# A nanobody against an L,D-transpeptidase domain protein

We begin with a 117-residue nanobody resting against a surface made mostly of loops. Its target is an L,D-transpeptidase catalytic domain-containing protein from Alphaproteobacteria, of which our sequence may be a single domain. Nothing here is measured: every structure and every effect on binding comes from computational prediction.

The target sequence: MVNLVLTSPTTLMFGTKEYPCATGLGGIKEAKVEGDKATPAGIFGLRYIFYRPDKVETAPSNRLSCRQLTKNDGWCDDPKDPRYNNHIRLPYHARHEKLWREEDDVYDIIVVTTHNSMPVIPNNGSAIFLHVARENYVPTEGCIALSKPDLLEILKGVVPSTQLIVPKL

The starting nanobody: EVQLVESGGGLVQPGGSLRLSCAASGGILDKDLIGWFRQAPGKEREFVAAIDWKDGITAYADSVKGRFTISADNSKNTAYLQMNSLKPEDTAVYYCAKGTFYSNFDWGQGTLVTVSS

Numbering runs sequentially along each chain and follows no antibody scheme.

In the starting model, the binder's L33 in CDR1 and D52 and I57 in CDR2 gather around target L25, while binder D52 and D55 form salt bridges to target K37. CDR3 runs alongside target R134, hydrogen bonding to it through the backbone of T100, F101 and S103. The framework takes part too, with F37, R45 and F47 lying against the target loop that carries N136, V138 and P139.

Each candidate is compared with the best design so far, which we call the parent.

## 1. F101->K

Introducing F101->K into the binder decreases its predicted affinity for the target. In the parent, this CDR3 ring nestles among target L25, K37, T140 and E141. With lysine, the model cannot place the binder reliably, so we have no new contacts to read. Lysine might have paired with target E141, but it gives up a broad nonpolar face and brings positive charge toward target K37. We keep F101.

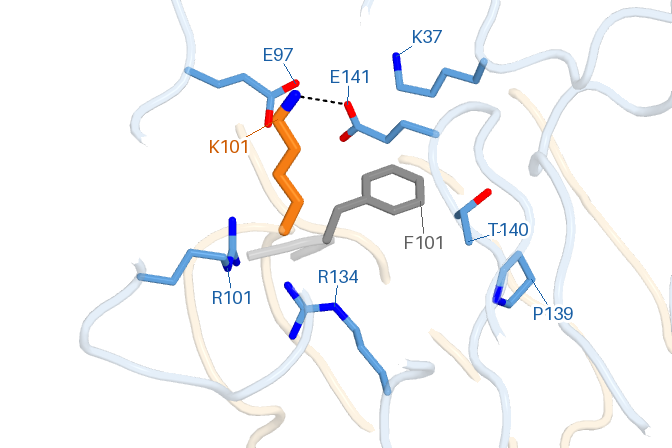
Binder F101->K beside target K37, R134, T140 and E141, with the old side chain in gray, the new one in orange and target residues in blue. Each close-up shows one of several predicted models, with close polar atoms joined by dashes; a bond that most other predictions lack is treated as absent in the text.

## 2. F101->L

The F101->L substitution reduces modelled affinity for the target, and again the binding arrangement is uncertain. Leucine is hydrophobic and uncharged, so charge alone cannot account for both results at this position. More likely, it takes a large, flat ring to reach from target L25 and K37 across to T140 and E141. The parent stands.

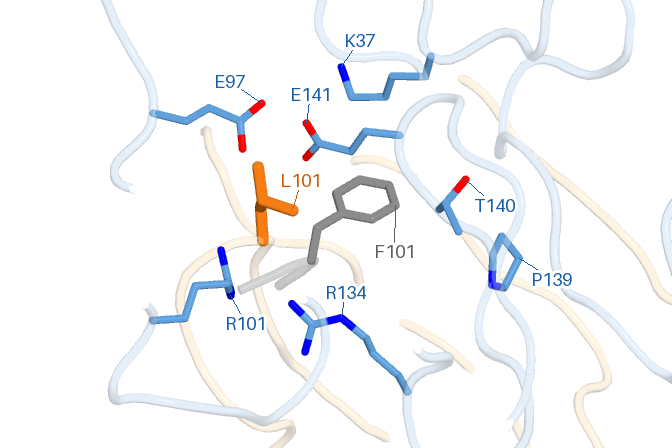
Binder F101->L with target K37, R134, T140 and E141.

## 3. D52->V

D52->V, compared with the parent, is predicted to reduce affinity. The CDR2 aspartate touches target L25 and pairs with target K37. Valine could suit the leucine, but it offers nothing to the lysine's charge. No dependable complex emerges, so the lost salt bridge is only our likeliest explanation. D52 stays.

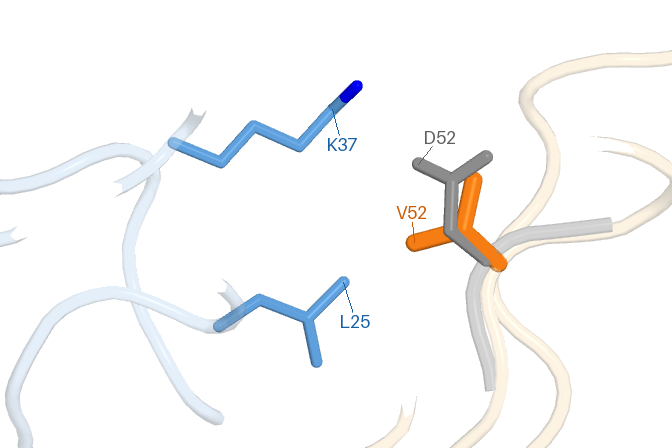
Binder D52->V, laid onto the parent's pose, near target L25 and K37.

## 4. D52->E

If D52->E is engineered into this binder, the target is expected to find it a looser partner. The negative charge survives, yet the model no longer settles on a position for the nanobody. Glutamate is one methylene longer, and its carboxylate may not fit where aspartate meets target K37. Reach seems to matter along with charge, and we retain the parent.

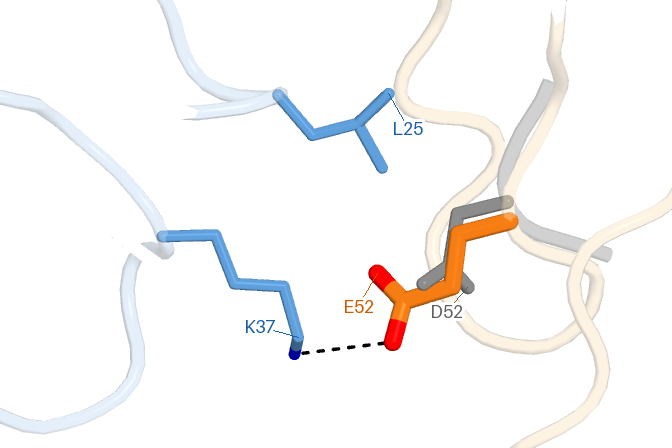
Binder D52->E next to target L25 and K37.

## 5. L33->T

Introducing L33->T lowers the computed affinity. The CDR1 leucine makes a simple hydrophobic contact with target L25, and the threonine candidate gives no trustworthy structure to compare with it. Being shorter and partly polar, threonine probably fits that nonpolar neighbor less well. We leave L33 in place.

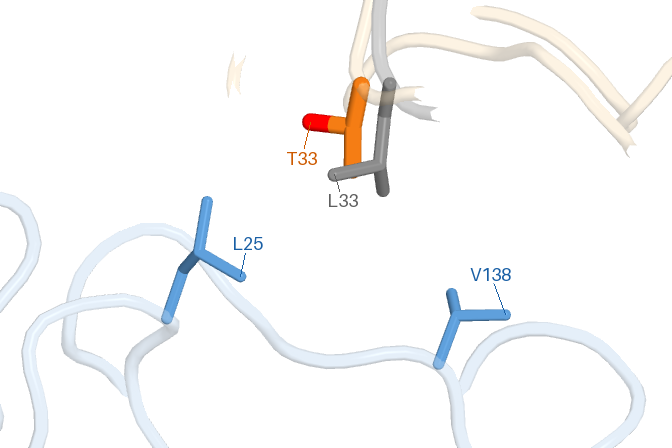
Binder L33->T with target L25 and V138.

## 6. Y102->R

The Y102->R substitution enhances predicted affinity for the target. This CDR3 tyrosine lies against target R101 and E141 and hydrogen bonds to the glutamate. Arginine forms salt bridges with both E141 and E97, a target strand residue. Elsewhere, binder W107 comes into contact with target N136.

The new charge does sit close to target R101, which is also positive, but pairing with the acids appears to outweigh that repulsion. This candidate becomes the parent.

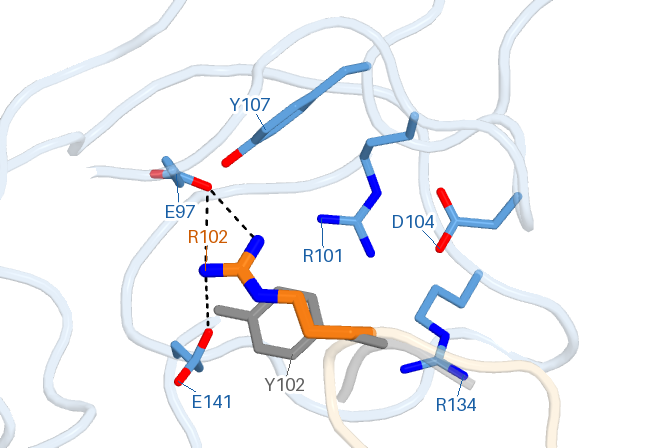
Binder Y102->R among target E97, R101, D104 and E141.

## 7. R102->F

R102->F, compared with the new parent, is predicted to reduce affinity sharply, and the docking becomes unreliable. Phenylalanine can make neither arginine's salt bridges to target E97 and E141 nor the hydrogen bond that tyrosine offered. We can infer that bulk alone does little in this polar site. R102 remains.

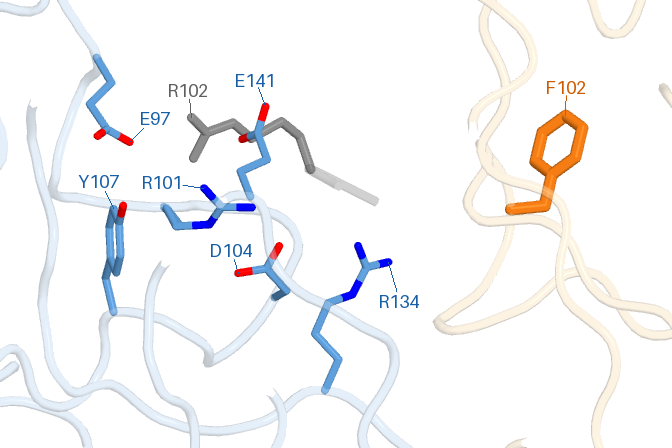
Binder R102->F, laid onto the parent's pose, near target E97, R101 and E141.

## 8. R102->E

With R102->E engineered into the binder, the target is expected to find it a much looser partner. We get no credible placement, but the chemistry suggests a reason. Reversing the charge would turn attraction to target E97 and E141 into repulsion, and any pairing with target R101 apparently fails to compensate. We stay with arginine.

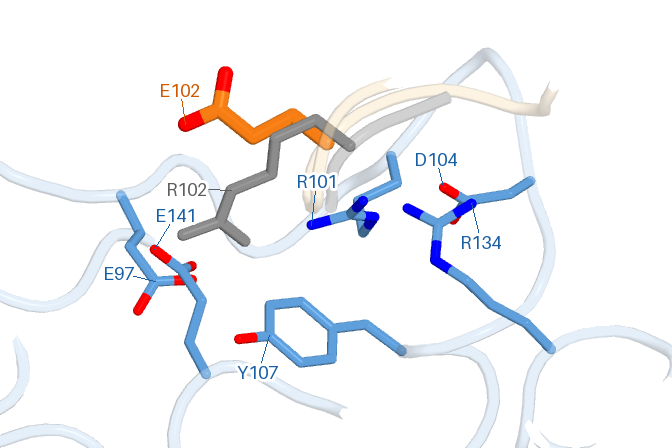
Binder R102->E facing target E97, R101 and E141.

## 9. F105->G

Introducing F105->G greatly decreases predicted affinity. In the parent, this CDR3 ring rests on target R134 and V138, and without it the model finds no convincing fit. Glycine removes the whole side chain and adds flexibility close to the backbone hydrogen bonds with target R134. Either change could contribute. We keep F105.

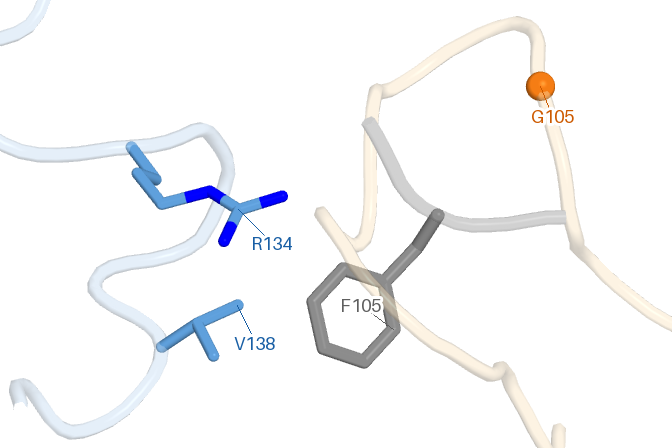
Binder F105->G, laid onto the parent's pose, beside target R134 and V138.

## 10. G99->Y

The G99->Y substitution strongly enhances modelled affinity. This CDR3 glycine has no consistent contact with the target, and the tyrosine only grazes target R134 and V138. Meanwhile, binder W107 loses its contact with target N136.

These contacts do not explain so large a gain. The tyrosine may fill space or steady the loop, but that is conjecture. We carry Y99 forward alongside R102.

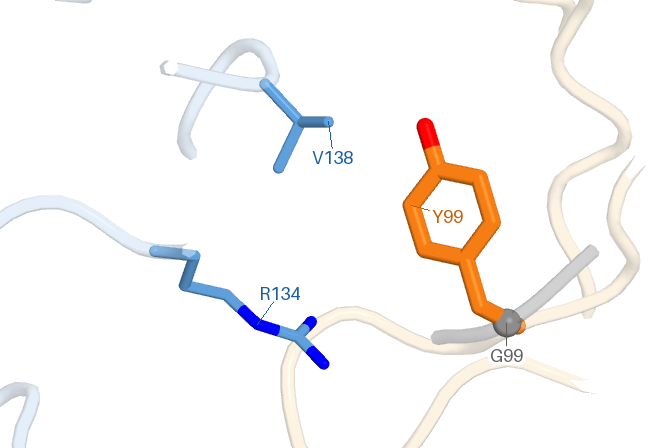
Binder G99->Y near target R134 and V138.

## 11. D52->L

D52->L, set against this parent, is predicted to reduce affinity substantially. Leucine touches both target L25 and K37, but it cannot keep aspartate's salt bridge to the lysine. Binder D55 loses its salt bridge to that lysine as well.

Hydrophobic contact seems a poor trade for this charge pairing. Taken with valine and glutamate, the result points to a short, acidic side chain, so D52 is retained.

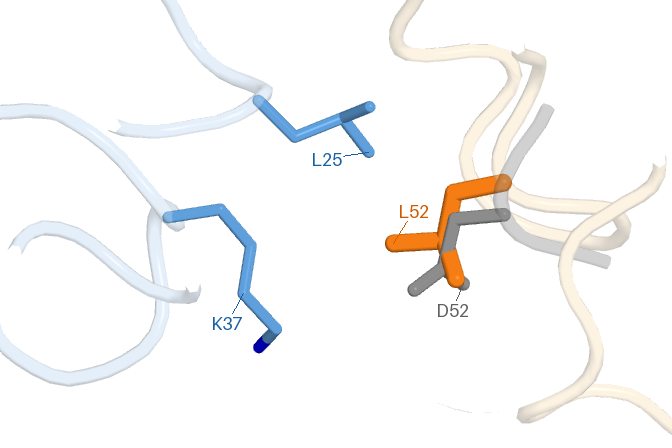
Binder D52->L with target L25 and K37.

## 12. N104->P

If N104->P is engineered into the binder, the target is expected to find it a tighter partner. The CDR3 asparagine merely brushes target E103 and R134, whereas proline settles against E103. Binder R102 gains a hydrogen bond to the backbone of target K98, while binder F101 comes away from target L25.

Proline restricts the backbone, so it may hold the loop in a shape that suits this surface. The new parent carries Y99, R102 and P104.

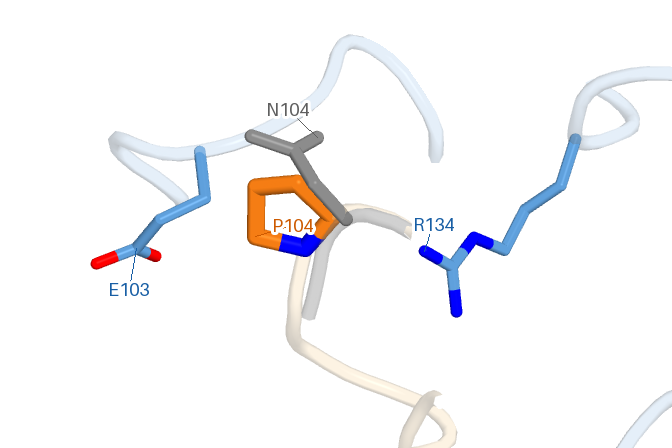
Binder N104->P beside target E103 and R134.

## 13. F105->L

Introducing F105->L decreases the computed affinity. Leucine leaves the ring's place on target R134 and V138 and touches target E135. The interface shifts with it: binder Y99, F101 and W107 pick up contacts with target V138, L25 and N136, respectively. Binder D52 lies less closely against target K37, R102 loses its bond to the target K98 backbone, and P104 leaves target E103.

Together with the glycine result, this suggests that the ring helps seat CDR3. F105 stays.

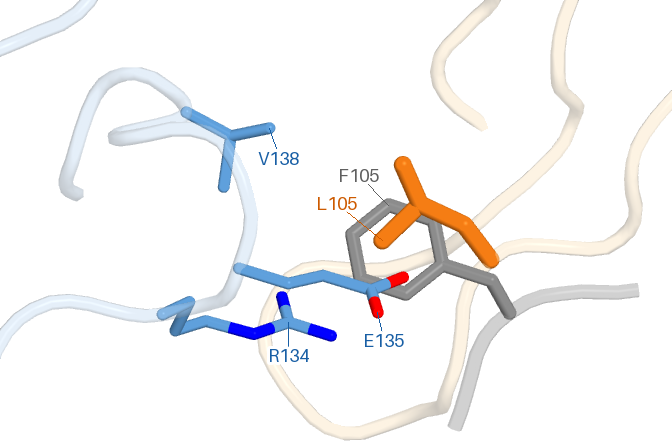
Binder F105->L with target R134, E135 and V138.

## 14. L33->F

The L33->F substitution markedly reduces predicted affinity, leaving the binder's position in doubt. Phenylalanine is hydrophobic like leucine, but its rigid ring may crowd the contact with target L25. Since the smaller, more polar threonine also falls short, this spot seems to favor a medium-sized aliphatic side chain. The parent is unchanged.

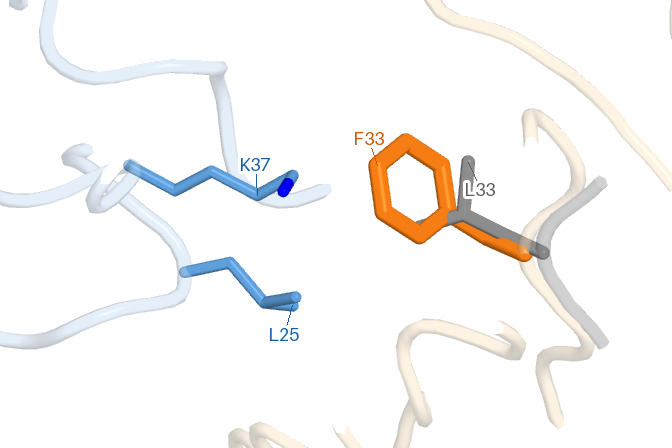
Binder L33->F near target L25 and K37.

## 15. R102->H

R102->H, compared with the parent, is predicted to reduce affinity considerably. By now the arginine lies along target R101, pairs with target E97 and hydrogen bonds to the target K98 backbone. Histidine still touches R101 and hydrogen bonds to it and to target E141, but it reaches neither E97 nor K98. Binder F101 regains target L25.

Like tyrosine, histidine offers hydrogen bonding without arginine's long, positively charged arm, which is probably what this site rewards. We keep R102.

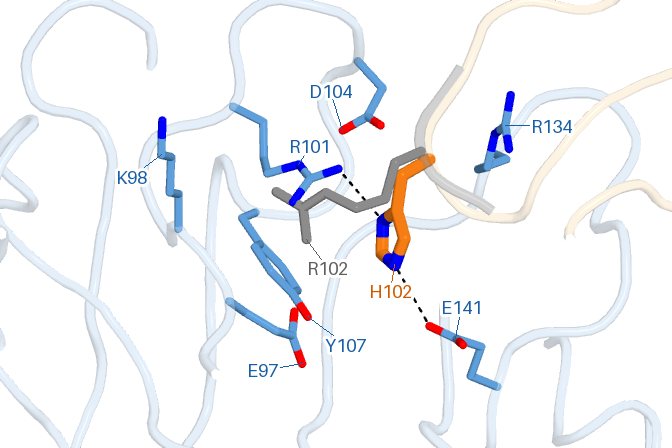
Binder R102->H among target E97, K98, R101 and E141.

## 16. I57->R

With I57->R engineered into the binder, the target is expected to find it a far looser partner. The CDR2 isoleucine covers target L25. Arginine turns to target D36, touching it and hydrogen bonding to its backbone, which puts positive charge near target K29 and K37.

Binder D52 and F101 move onto target L25 as binder A59 leaves it, and binder D62 hydrogen bonds to target S8. Binder D52 loses close packing with target K37, and R102 loses its bond to target K98. Lost hydrophobic contact and charge repulsion plausibly both count, and I57 remains.

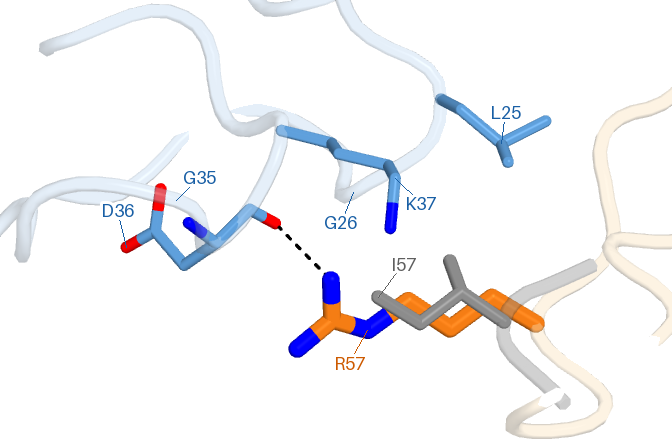
Binder I57->R with target L25, D36 and K37.

## 17. I57->N

Introducing I57->N greatly decreases modelled affinity. Asparagine still touches target L25, as binder D52 and F101 now do, and binder D62 meets target T10. Over in CDR3, however, R102 loses its bond to the target K98 backbone and P104 parts from target E103.

There is no added charge to blame here. What asparagine and arginine share is polarity, so we infer that target L25 is best met by a nonpolar side chain. We keep the parent.

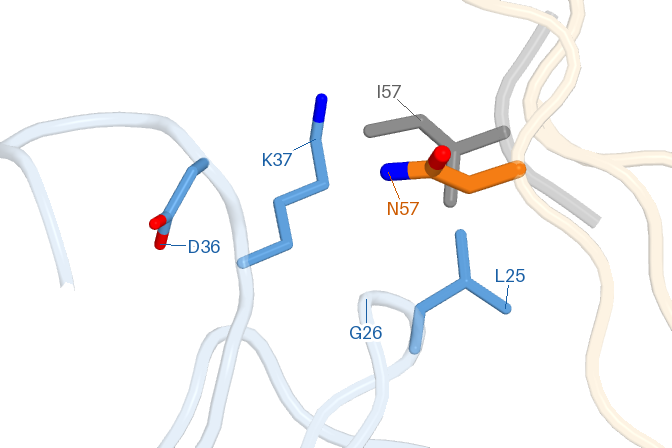
Binder I57->N beside target L25, D36 and K37.

## What this target wants from a binder

The best design is candidate 12, which combines G99->Y, Y102->R and N104->P. Its predicted binding is much stronger than that of the starting nanobody, and its interface is modelled with confidence.

The final sequence: EVQLVESGGGLVQPGGSLRLSCAASGGILDKDLIGWFRQAPGKEREFVAAIDWKDGITAYADSVKGRFTISADNSKNTAYLQMNSLKPEDTAVYYCAKYTFRSPFDWGQGTLVTVSS

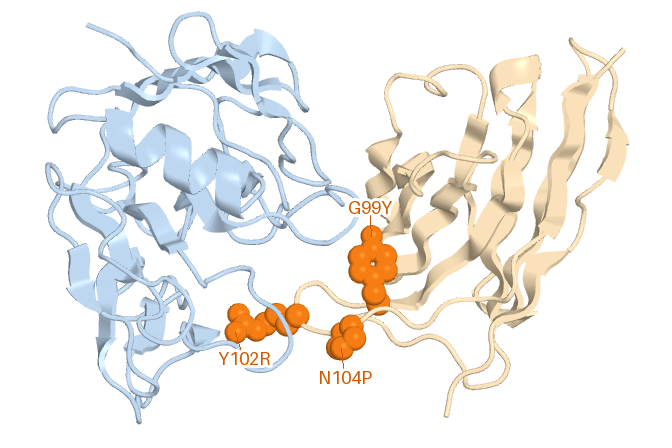
The whole final complex, with the target in pale blue, the binder in pale orange and the side chains that differ from the start as orange spheres.

Around target L25, the predictions favor medium-sized aliphatic side chains: leucine at binder position 33 and isoleucine at 57. Next door, target K37 is best served by a short acid at binder position 52, supported by D55. The framework contacts with target N136, V138 and P139 persist, though no candidate tests them.

In CDR3, the predictions favor phenylalanine at 101, against target K37, T140 and E141, and at 105, against target R134 and V138. Between them, arginine at 102 reaches target E97 and the backbone of K98. Tyrosine at 99 and proline at 104 both help, perhaps by shaping a loop whose backbone hydrogen bonds to target R134.

The predictions argue against replacing either phenylalanine with a nonaromatic residue, putting polar groups or a bulky ring beside target L25, lengthening or neutralizing the acid at binder position 52, and giving up the positive charge at binder position 102.